# Fitting a minibinder to a shrimp COA8 family protein

How does a small protein cover a patch of aromatic side chains when charged residues lie all around it? Burying rings is generally favorable, but taking water away from a charge is costly unless a partner replaces it. A largely helical site on the mitochondrial COA8 family protein CBG23705, from Penaeus, poses this problem.

Target sequence: MLRLGVAAPLKQTDRTLVLKCGFSSKFAKGEGGRGGAERRKEERRENQAKYNSLGVNPQDVKCDCIGPPDRGSNLRKVRYYIPPNETSLEQRYREAREATQDWNQTFWASHNSKFKQMKEEFVQMRLKEKYGSQATERRTLSADEMAVFYKQFLDDHRVIHQEYNREWYKKNANNILLAARVWMQQKGRSR

Starting 65-residue minibinder: LDDDLLPLLRRLAERYGLDDDELEAAEAALRKYGLSPKELIFLIRLIFNNGGFPNFDSFFPFFRL

The predicted pose of the binder on its target:
């Protein structure tokens, strides 16, 4: 699942983000958090003076990895970083973010598919009504005609959309609370 | 209400590169039926997802809060 799969008009930044995450997975061992610490470090000598070892040393990369947009949901998936001494509270926070992501990905994959299918059905039905047997030509509906479909779809799914919004806010509020608890725990540990 | 949402739609379209045909249809829906902001956000999200535009994620957090 690499990573530059999106050929979007101006989305070079998105591909850059994917590459940053892939970078961290390549240095798992040899020089990672252990081999590189081996003193070797002629680079380390200069790095010590700069205090930027966190950003320079690949094995110190501690980041969430962001993948390309999923074909069904059009949302990027995040692989959340698991720190080496993750506490049970930190695990709850990561798992809550993972569950929120899975829920969101599932909703949009399904809802996008429904929208696409219903849109195509609406277009075909209206073209058949307008042109009858001539509907096989590659004709399209006007913006005003498509506006009818958009309004109808929104009305037919009003409750679903309201429920999604409420659940999204609820999950985000819970995740914010967990993030605050993790922050307080980390601050008390002085790690 | 309508005068507030039309500029918003155009800023979103410009910022995120909506297809002109899809923008025109969304604008027609807004003008003809008076969509609420929540309805407009869902519609734009659906259009983006089906138009193959990437990176709606950054757009989504802005309007979800």
């Amino acid at each position: 699942m690499l990573r530059l799969g999106v050929a979007a008009p101006l989305k070079q930044t998105d591909r850059t983000l994917v590459l940053k995450c892939g970078f961290s997975s390549k240095f798992a061992k040899g020089e990672g958090g252990r081999g590189g610490a081996e003193r070797r470090k002629e680079e380390r000598r200069e790095n010590q003076a700069k205090y930027n070892s966190l950003g320079v040393n690949p094995q110190d990369v501690k980041c969430d990895c962001i993948g390309p947009p999923d074909r069904g949901s059009n949302l990027r998936k995040v692989r959340y970083y698991i720190p080496p001494n993750e506490t049970s509270l930190e695990q709850r926070y990561r798992e809550a973010r993972e569950a929120t992501q899975d829920w969101n990905q599932t909703f949009w994959a399904s809802h996008n598919s429904k929208f696409k299918q219903m849109k195509e059905e609406f277009v075909q039905m209206r073209l058949k009504e307008k042109y009858g047997s001539q509907a096989t030509e590659r004709r399209t509906l006007s913006a005003d005609e498509m506006a009818v479909f958009y309004k109808q779809f929104l009305d037919d799914h009003r409750v679903i959309h309201q429920e999604y919004n409420r659940e999204w806010y609820k999950k985000n509020a819970n995740n914010i609370l967990l993030a605050a608890r993790v922050w307080m725990q980390q601050k008390g540990r002085s790690r | 209400l309508d005068d507030d949402l039309l500029p918003l739609l155009r800023r979103l379209a410009e910022r995120y590169g909506l297809d002109d045909d899809e923008l025109e249809a969304a604008e027609a829906a807004l003008r003809k039926y008076g969509l609420s902001p929540k309805e407009l956000i869902f519609l734009i999200r659906l259009i983006f997802n089906n138009g193959g535009f990437p990176n709606f994620d950054s757009f989504f957090p802005f309007f979800r809060l």

Every structure and binding effect described here is computed rather than measured.

At the start, the binder's second helix lies along target A143, A147 and Y150, while its third meets target W108, F115 and their neighbors. Each design mutates the parent sequence, meaning the best binder so far.

## E24W/E39K/N50Y

What happens when two aromatic rings arrive with a charge reversal? Predicted affinity decreases sharply. In the parent sequence, E24 rests on target A143, N50 touches target F115, and E39 forms salt bridges with target K151 and R158. A lysine might repel those positive partners, but the mutant cannot be placed reliably, so the cause is uncertain.

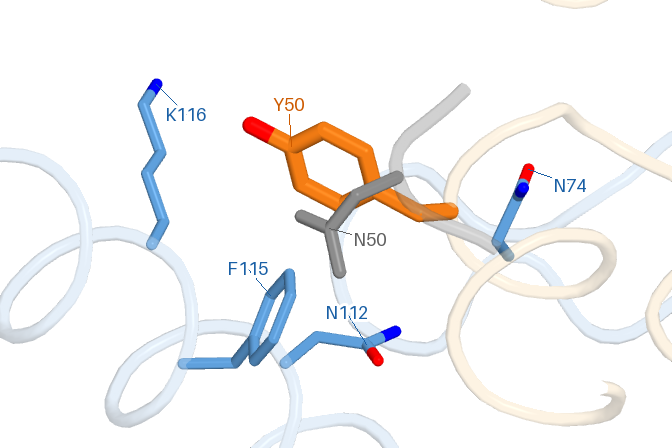
N50Y, with the old side chain gray, the new one orange, and target N74, N112, F115 and K116 blue. The close-ups each come from a single predicted structure, whose polar contacts are dashed; the text goes by what most predictions agree on, which may be fewer bonds.

## A29M/E39K/L46I

How does that reversal fare beside two aliphatic substitutions? The design is predicted to bind far more weakly, with no dependable binding geometry. Binder A29 normally sits against target A147 and Y150, and binder L46 against target W108, F115 and F153. Extra length or altered branching could spoil either fit, though neither effect is separable from E39K.

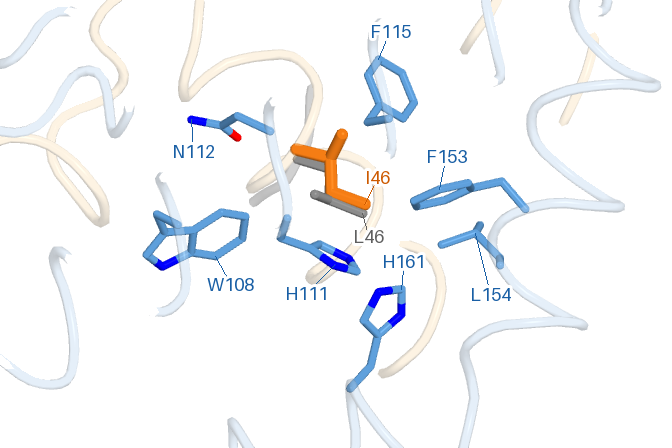
L46I among target residues including W108, F115 and F153.

## Y33E/N49H/D57N

What if three different kinds of contact change together? The combination is expected to hurt badly, and its placement is unresolved. Beforehand, binder Y33 covers target A147 and K151, binder N49 hydrogen-bonds to target N74 and N112, and binder D57 to the backbone of target R76. Histidine may not reproduce asparagine's bonding geometry, but that is only one candidate explanation.

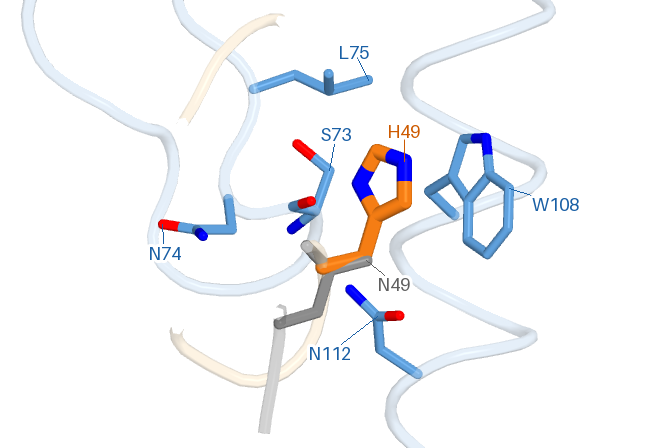
N49H beside target N74, W108 and N112.

## F42S/R45L

Can a ring be traded for serine while a nearby arginine becomes leucine? The modelled interface deteriorates greatly. Binder F42 nestles among target F107, W108, H161 and Y164, whereas serine reaches only H161. Binder L45 keeps arginine's contact with target W108, so the missing ring is the likelier cause, although the binder also shifts and loses contacts along its second helix.

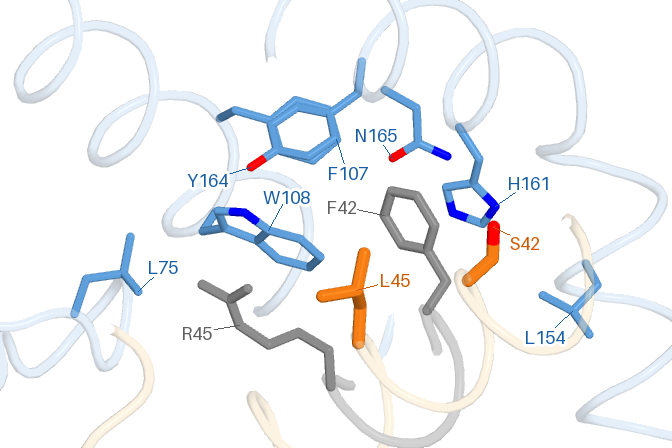
F42S/R45L with target F107, W108, H161 and Y164.

## N50Q/D57R

What do a longer amide and a reversed loop charge do? Together they are predicted to be about neutral, and the parent sequence stays. Binder Q50 still meets target F115, adding contact with target K116 and a hydrogen bond to the backbone of target N112. Binder position 57 lets go of target L75 and R76, and binder E39 loses its bridge to target R158. The gains and losses may cancel.

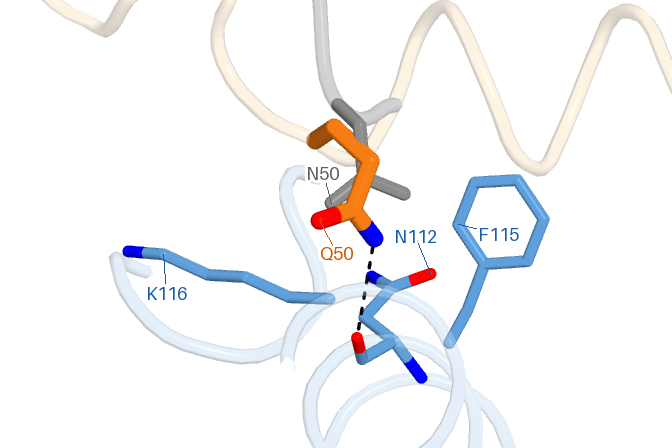
N50Q beside target N112, F115 and K116.

## R45L/I47Y/R64H

Suppose two arginines go and an isoleucine becomes tyrosine: what follows? The set is predicted to be strongly deleterious. In the parent sequence, R45 leans on target W108 and I47 on target Y150, while R64 has no lasting partner. Tyrosine might crowd Y150, but there is no trustworthy complex in which to check.

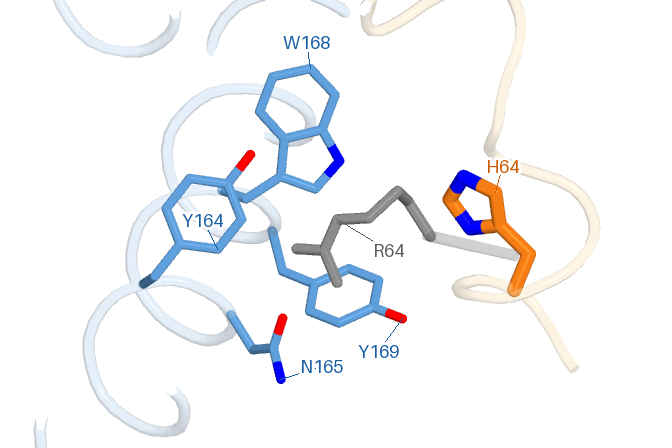
R64H, overlaid on the parent's pose, with target Y164, N165, W168 and Y169.

## A29Y/R45L/D57P

How does R45L do alongside a new tyrosine and a loop proline? Predicted affinity falls steeply, and the binder's position becomes uncertain. Tyrosine may be too large for the space binder A29 occupies against target A147 and Y150, as methionine may be. The mutations also alter the residues facing target W108 and L75, so blame cannot be assigned.

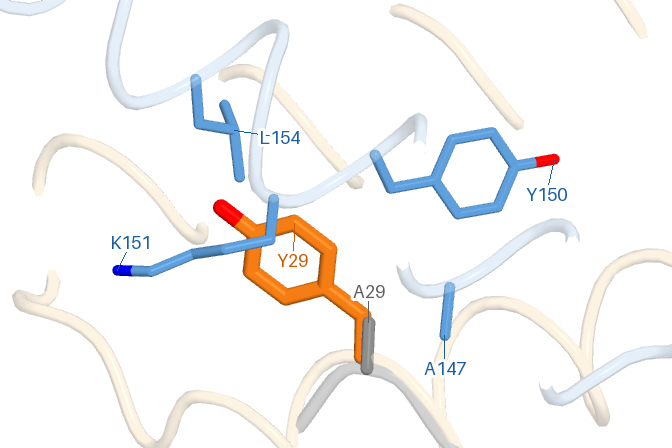
A29Y, overlaid on the parent's pose, with target A147, Y150, K151 and L154.

## Y33K/F42L/L65E

What comes of replacing two interface rings and making the last residue acidic? This design is expected to bind much more weakly and has no credible docking arrangement. Binder L65 has no steady contact to lose, which directs suspicion toward the rings. Leucine may underfill the aromatic pocket around binder F42, and lysine at 33 could repel target K151.

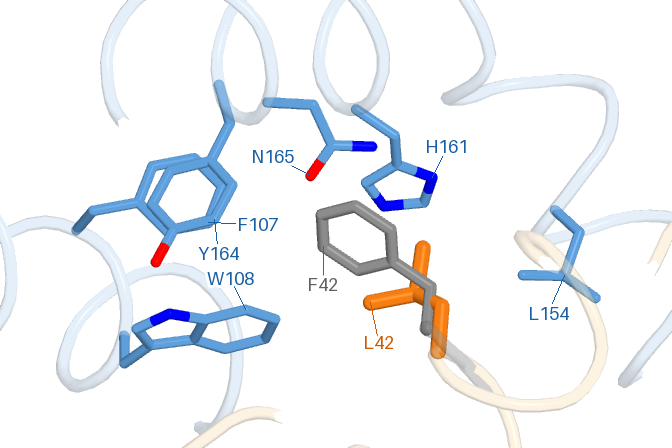
F42L among target F107, W108, H161 and Y164.

## A25Y/L43W

Would larger aromatics suit the surface around target Y150? They are expected to hurt severely. Binder A25 and L43 both already touch that ring, and A25 also meets target A143. Overcrowding is plausible, although the new contacts cannot be established.

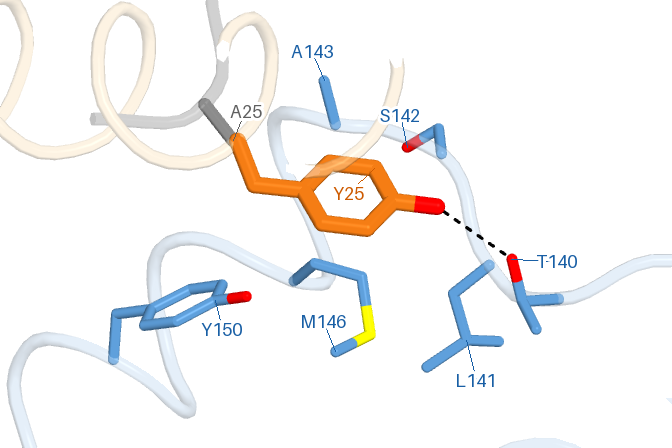
A25Y near target A143, M146 and Y150.

## E22L/N50Q

What if N50Q is paired with a swap from acid to leucine? The modelled interface deteriorates markedly. Binder position 22 exchanges a salt bridge to target K119 for contact with target Y150, while Q50 only grazes target N74 and F115. The shifted binder gains contacts elsewhere, but its L43 and I47 leave Y150. The new leucine may be encouraging a poorer alignment.

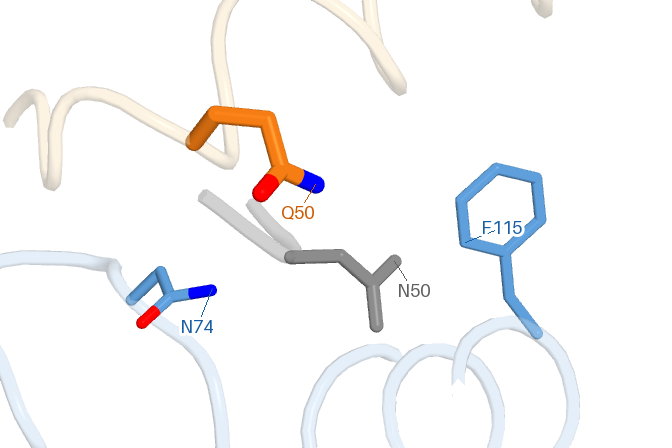
N50Q with target N74 and F115, the old binder overlaid on the new pose.

## N50D/D57R

And if aspartate at 50 accompanies arginine at 57? Predicted affinity increases, and this becomes the parent sequence. Neither new side chain holds a steady contact, giving up target F115, L75 and R76. As the binder shifts, its L43 gains target L154 and its E39 loses target R158.

These contacts do not readily explain the gain. Still, the neutral N50Q/D57R design differs only at 50, so aspartate is favored over glutamine in this background, perhaps through attraction to nearby target lysines.

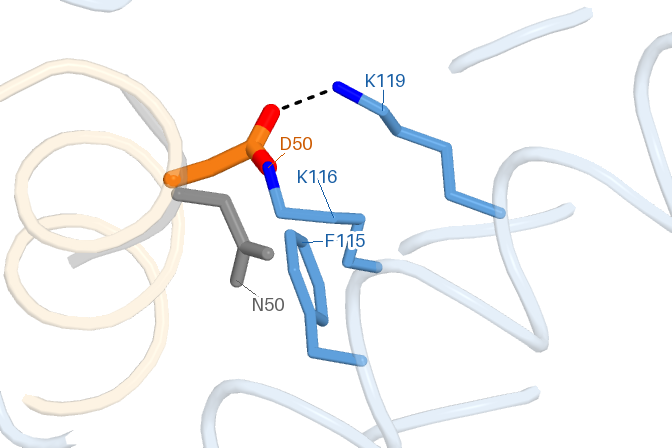
N50D with target F115, K116 and K119, the old binder overlaid on the new pose.

## A26W/F62W

What do tryptophans do at two scarcely engaged positions? They are predicted to be highly deleterious. Binder A26 only brushes target Y150, and binder F62 has no regular partner. Neither tryptophan finds one, and the binder adopts a different orientation, possibly because the old one cannot accommodate the bulk.

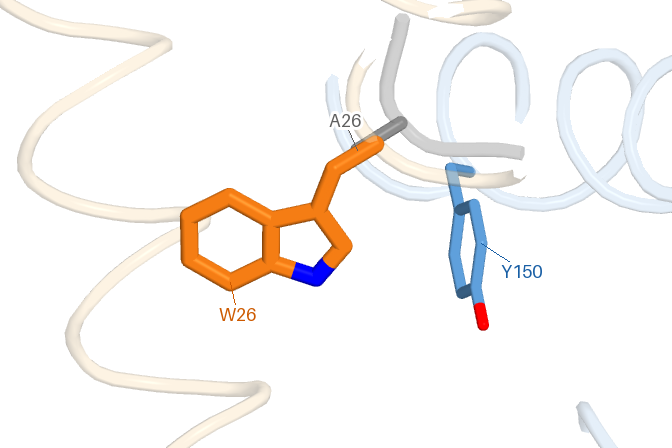
A26W with target Y150.

## L43A/F56I

How about making two hydrophobic residues smaller? Predicted binding is far weaker, with no convincing placement. Alanine probably cannot span target Y150 and L154 as binder L43 does. Binder F56 has no consistent target contact, although it could matter to the binder's own fold.

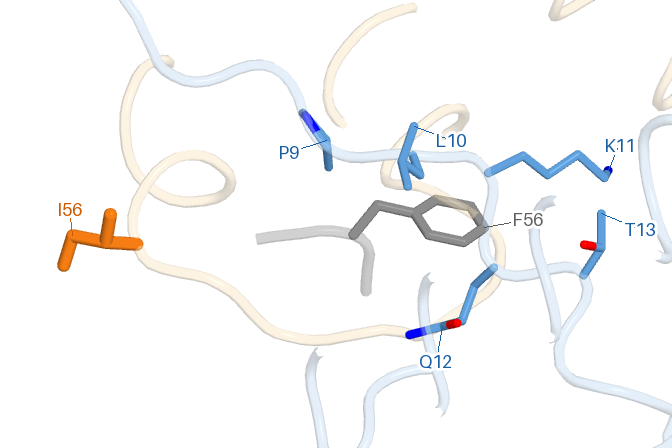
F56I, overlaid on the parent's pose, with target P9 through T13.

## A26W/R57Q/P61F

How does A26W behave with two other loop mutations? Predicted affinity again drops greatly, and the geometry is unresolved. Binder R57 and P61 have no stable target partners, so lost contacts explain little. Bulk beside target Y150 is a shared suspect in both A26W designs, but removing proline may also loosen the loop.

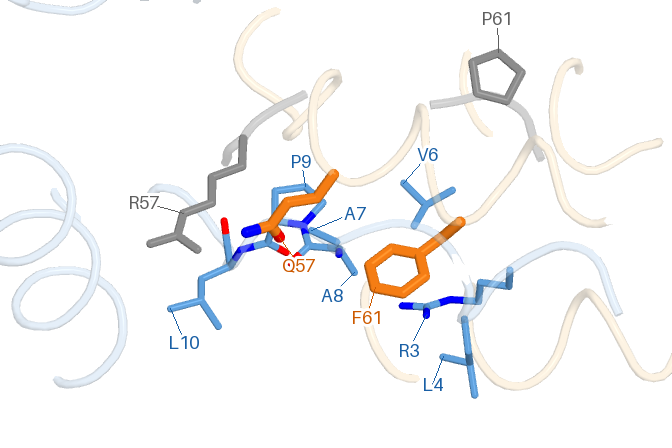
R57Q/P61F, overlaid on the parent's pose, with target residues including L4, V6 and P9.

## E39Q/F53E/S58R

What happens when a helix loses a charge and the loop gains two? The modelled interface improves, and all three mutations are carried forward. In the parent sequence, E39 no longer makes its original salt bridges and sits near the like charge of target D155. Glutamine instead hydrogen-bonds to D155 and lies against target L154, plausibly turning repulsion into attraction.

Binder positions 53 and 58 have no steady partners before or after. The binder also shifts, gaining hydrogen bonds from its G34 backbone to target K151 and from its N49 to target N74, so no single mutation earns the credit.

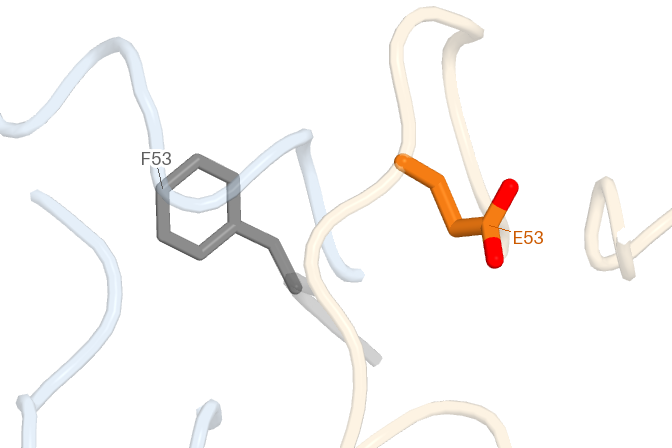
F53E, the old binder overlaid on the new pose, with no target residue close enough to draw.

## K38L/R45M/F59R

What if two positive helix residues turn hydrophobic while a loop ring becomes arginine? The design is predicted to bind more tightly and becomes the parent sequence. Where binder K38 merely skims target N165, leucine settles against target H161, Q162 and N165. Binder M45 preserves the contact with target W108, and position 59 gives up a faint touch on target P9.

In the adjusted complex, binder L46 gains target H111 while binder L35 leaves target L154. Better nonpolar coverage by the third helix is a reasonable inference, though the mutations are not tested separately.

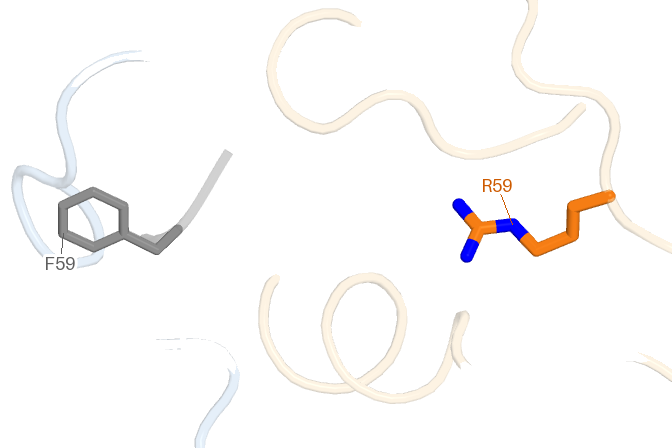
F59R, the old binder overlaid on the new pose, with no target residue near enough to show.

## E22A/I47V/P54E

What results from trimming two side chains and replacing a proline with glutamate? Predicted affinity decreases, and the mutations are dropped. Binder V47 still meets target Y150, previously unengaged position 22 now grazes it, and position 54 remains unpartnered. Binder E53 even gains a salt bridge to target R71. The contacts leave the decline unexplained, though valine may fill its space less fully.

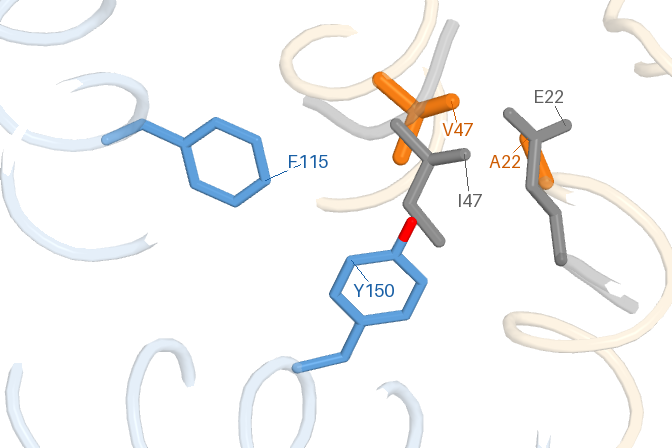
E22A/I47V with target F115 and Y150.

## The resulting binder

The best design overall carries K38L/E39Q/R45M/N50D/F53E/D57R/S58R/F59R. It is predicted to bind far better than the start, with a confidently modelled interface.

Final sequence: LDDDLLPLLRRLAERYGLDDDELEAAEAALRKYGLSPLQLIFLIMLIFNDGGEPNFRRRFPFFRL

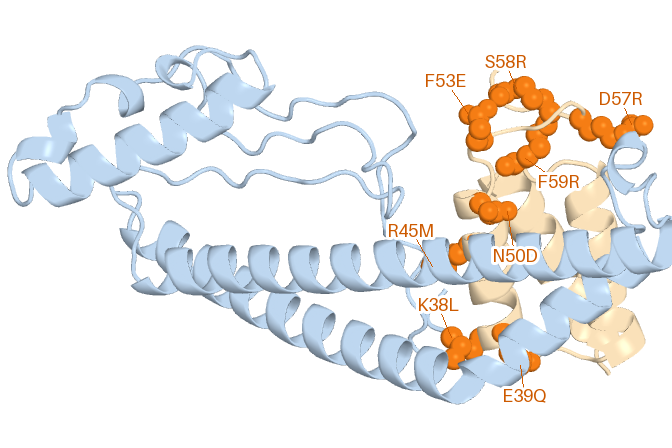
The whole final complex, with the target pale blue, the binder pale orange and the mutated side chains as orange spheres.

## What does this target want?

The predictions favor a hydrophobic face on the binder's third helix. Aromatic F42 sits among target F107, W108, H111, H161 and Y164, and L46 meets target W108, H111, F115 and F153. Medium-sized nonpolar residues extend the face: L38 near target H161, M45 on target W108, and L43 and I47 on target Y150. On the second helix, small A25 and A29 allow a close approach, while Y33 covers target A147, V148 and K151.

Around this core, the predictions favor matched polar groups. Binder Q39 offers a neutral amide to target D155, and binder N49 does likewise for target N74 and N112. In the final model, binder D50 pairs with target K119 and binder K32 with target D144. The mutated loop residues have no clear interface role.

The predictions disfavor designs that add bulk at binder positions 25, 26 or 29, shrink F42, resize L43 or I47, put a charge at 33, or place lysine at 39. Each warning comes from combined mutations, so it marks a risk rather than the isolated effect of one residue.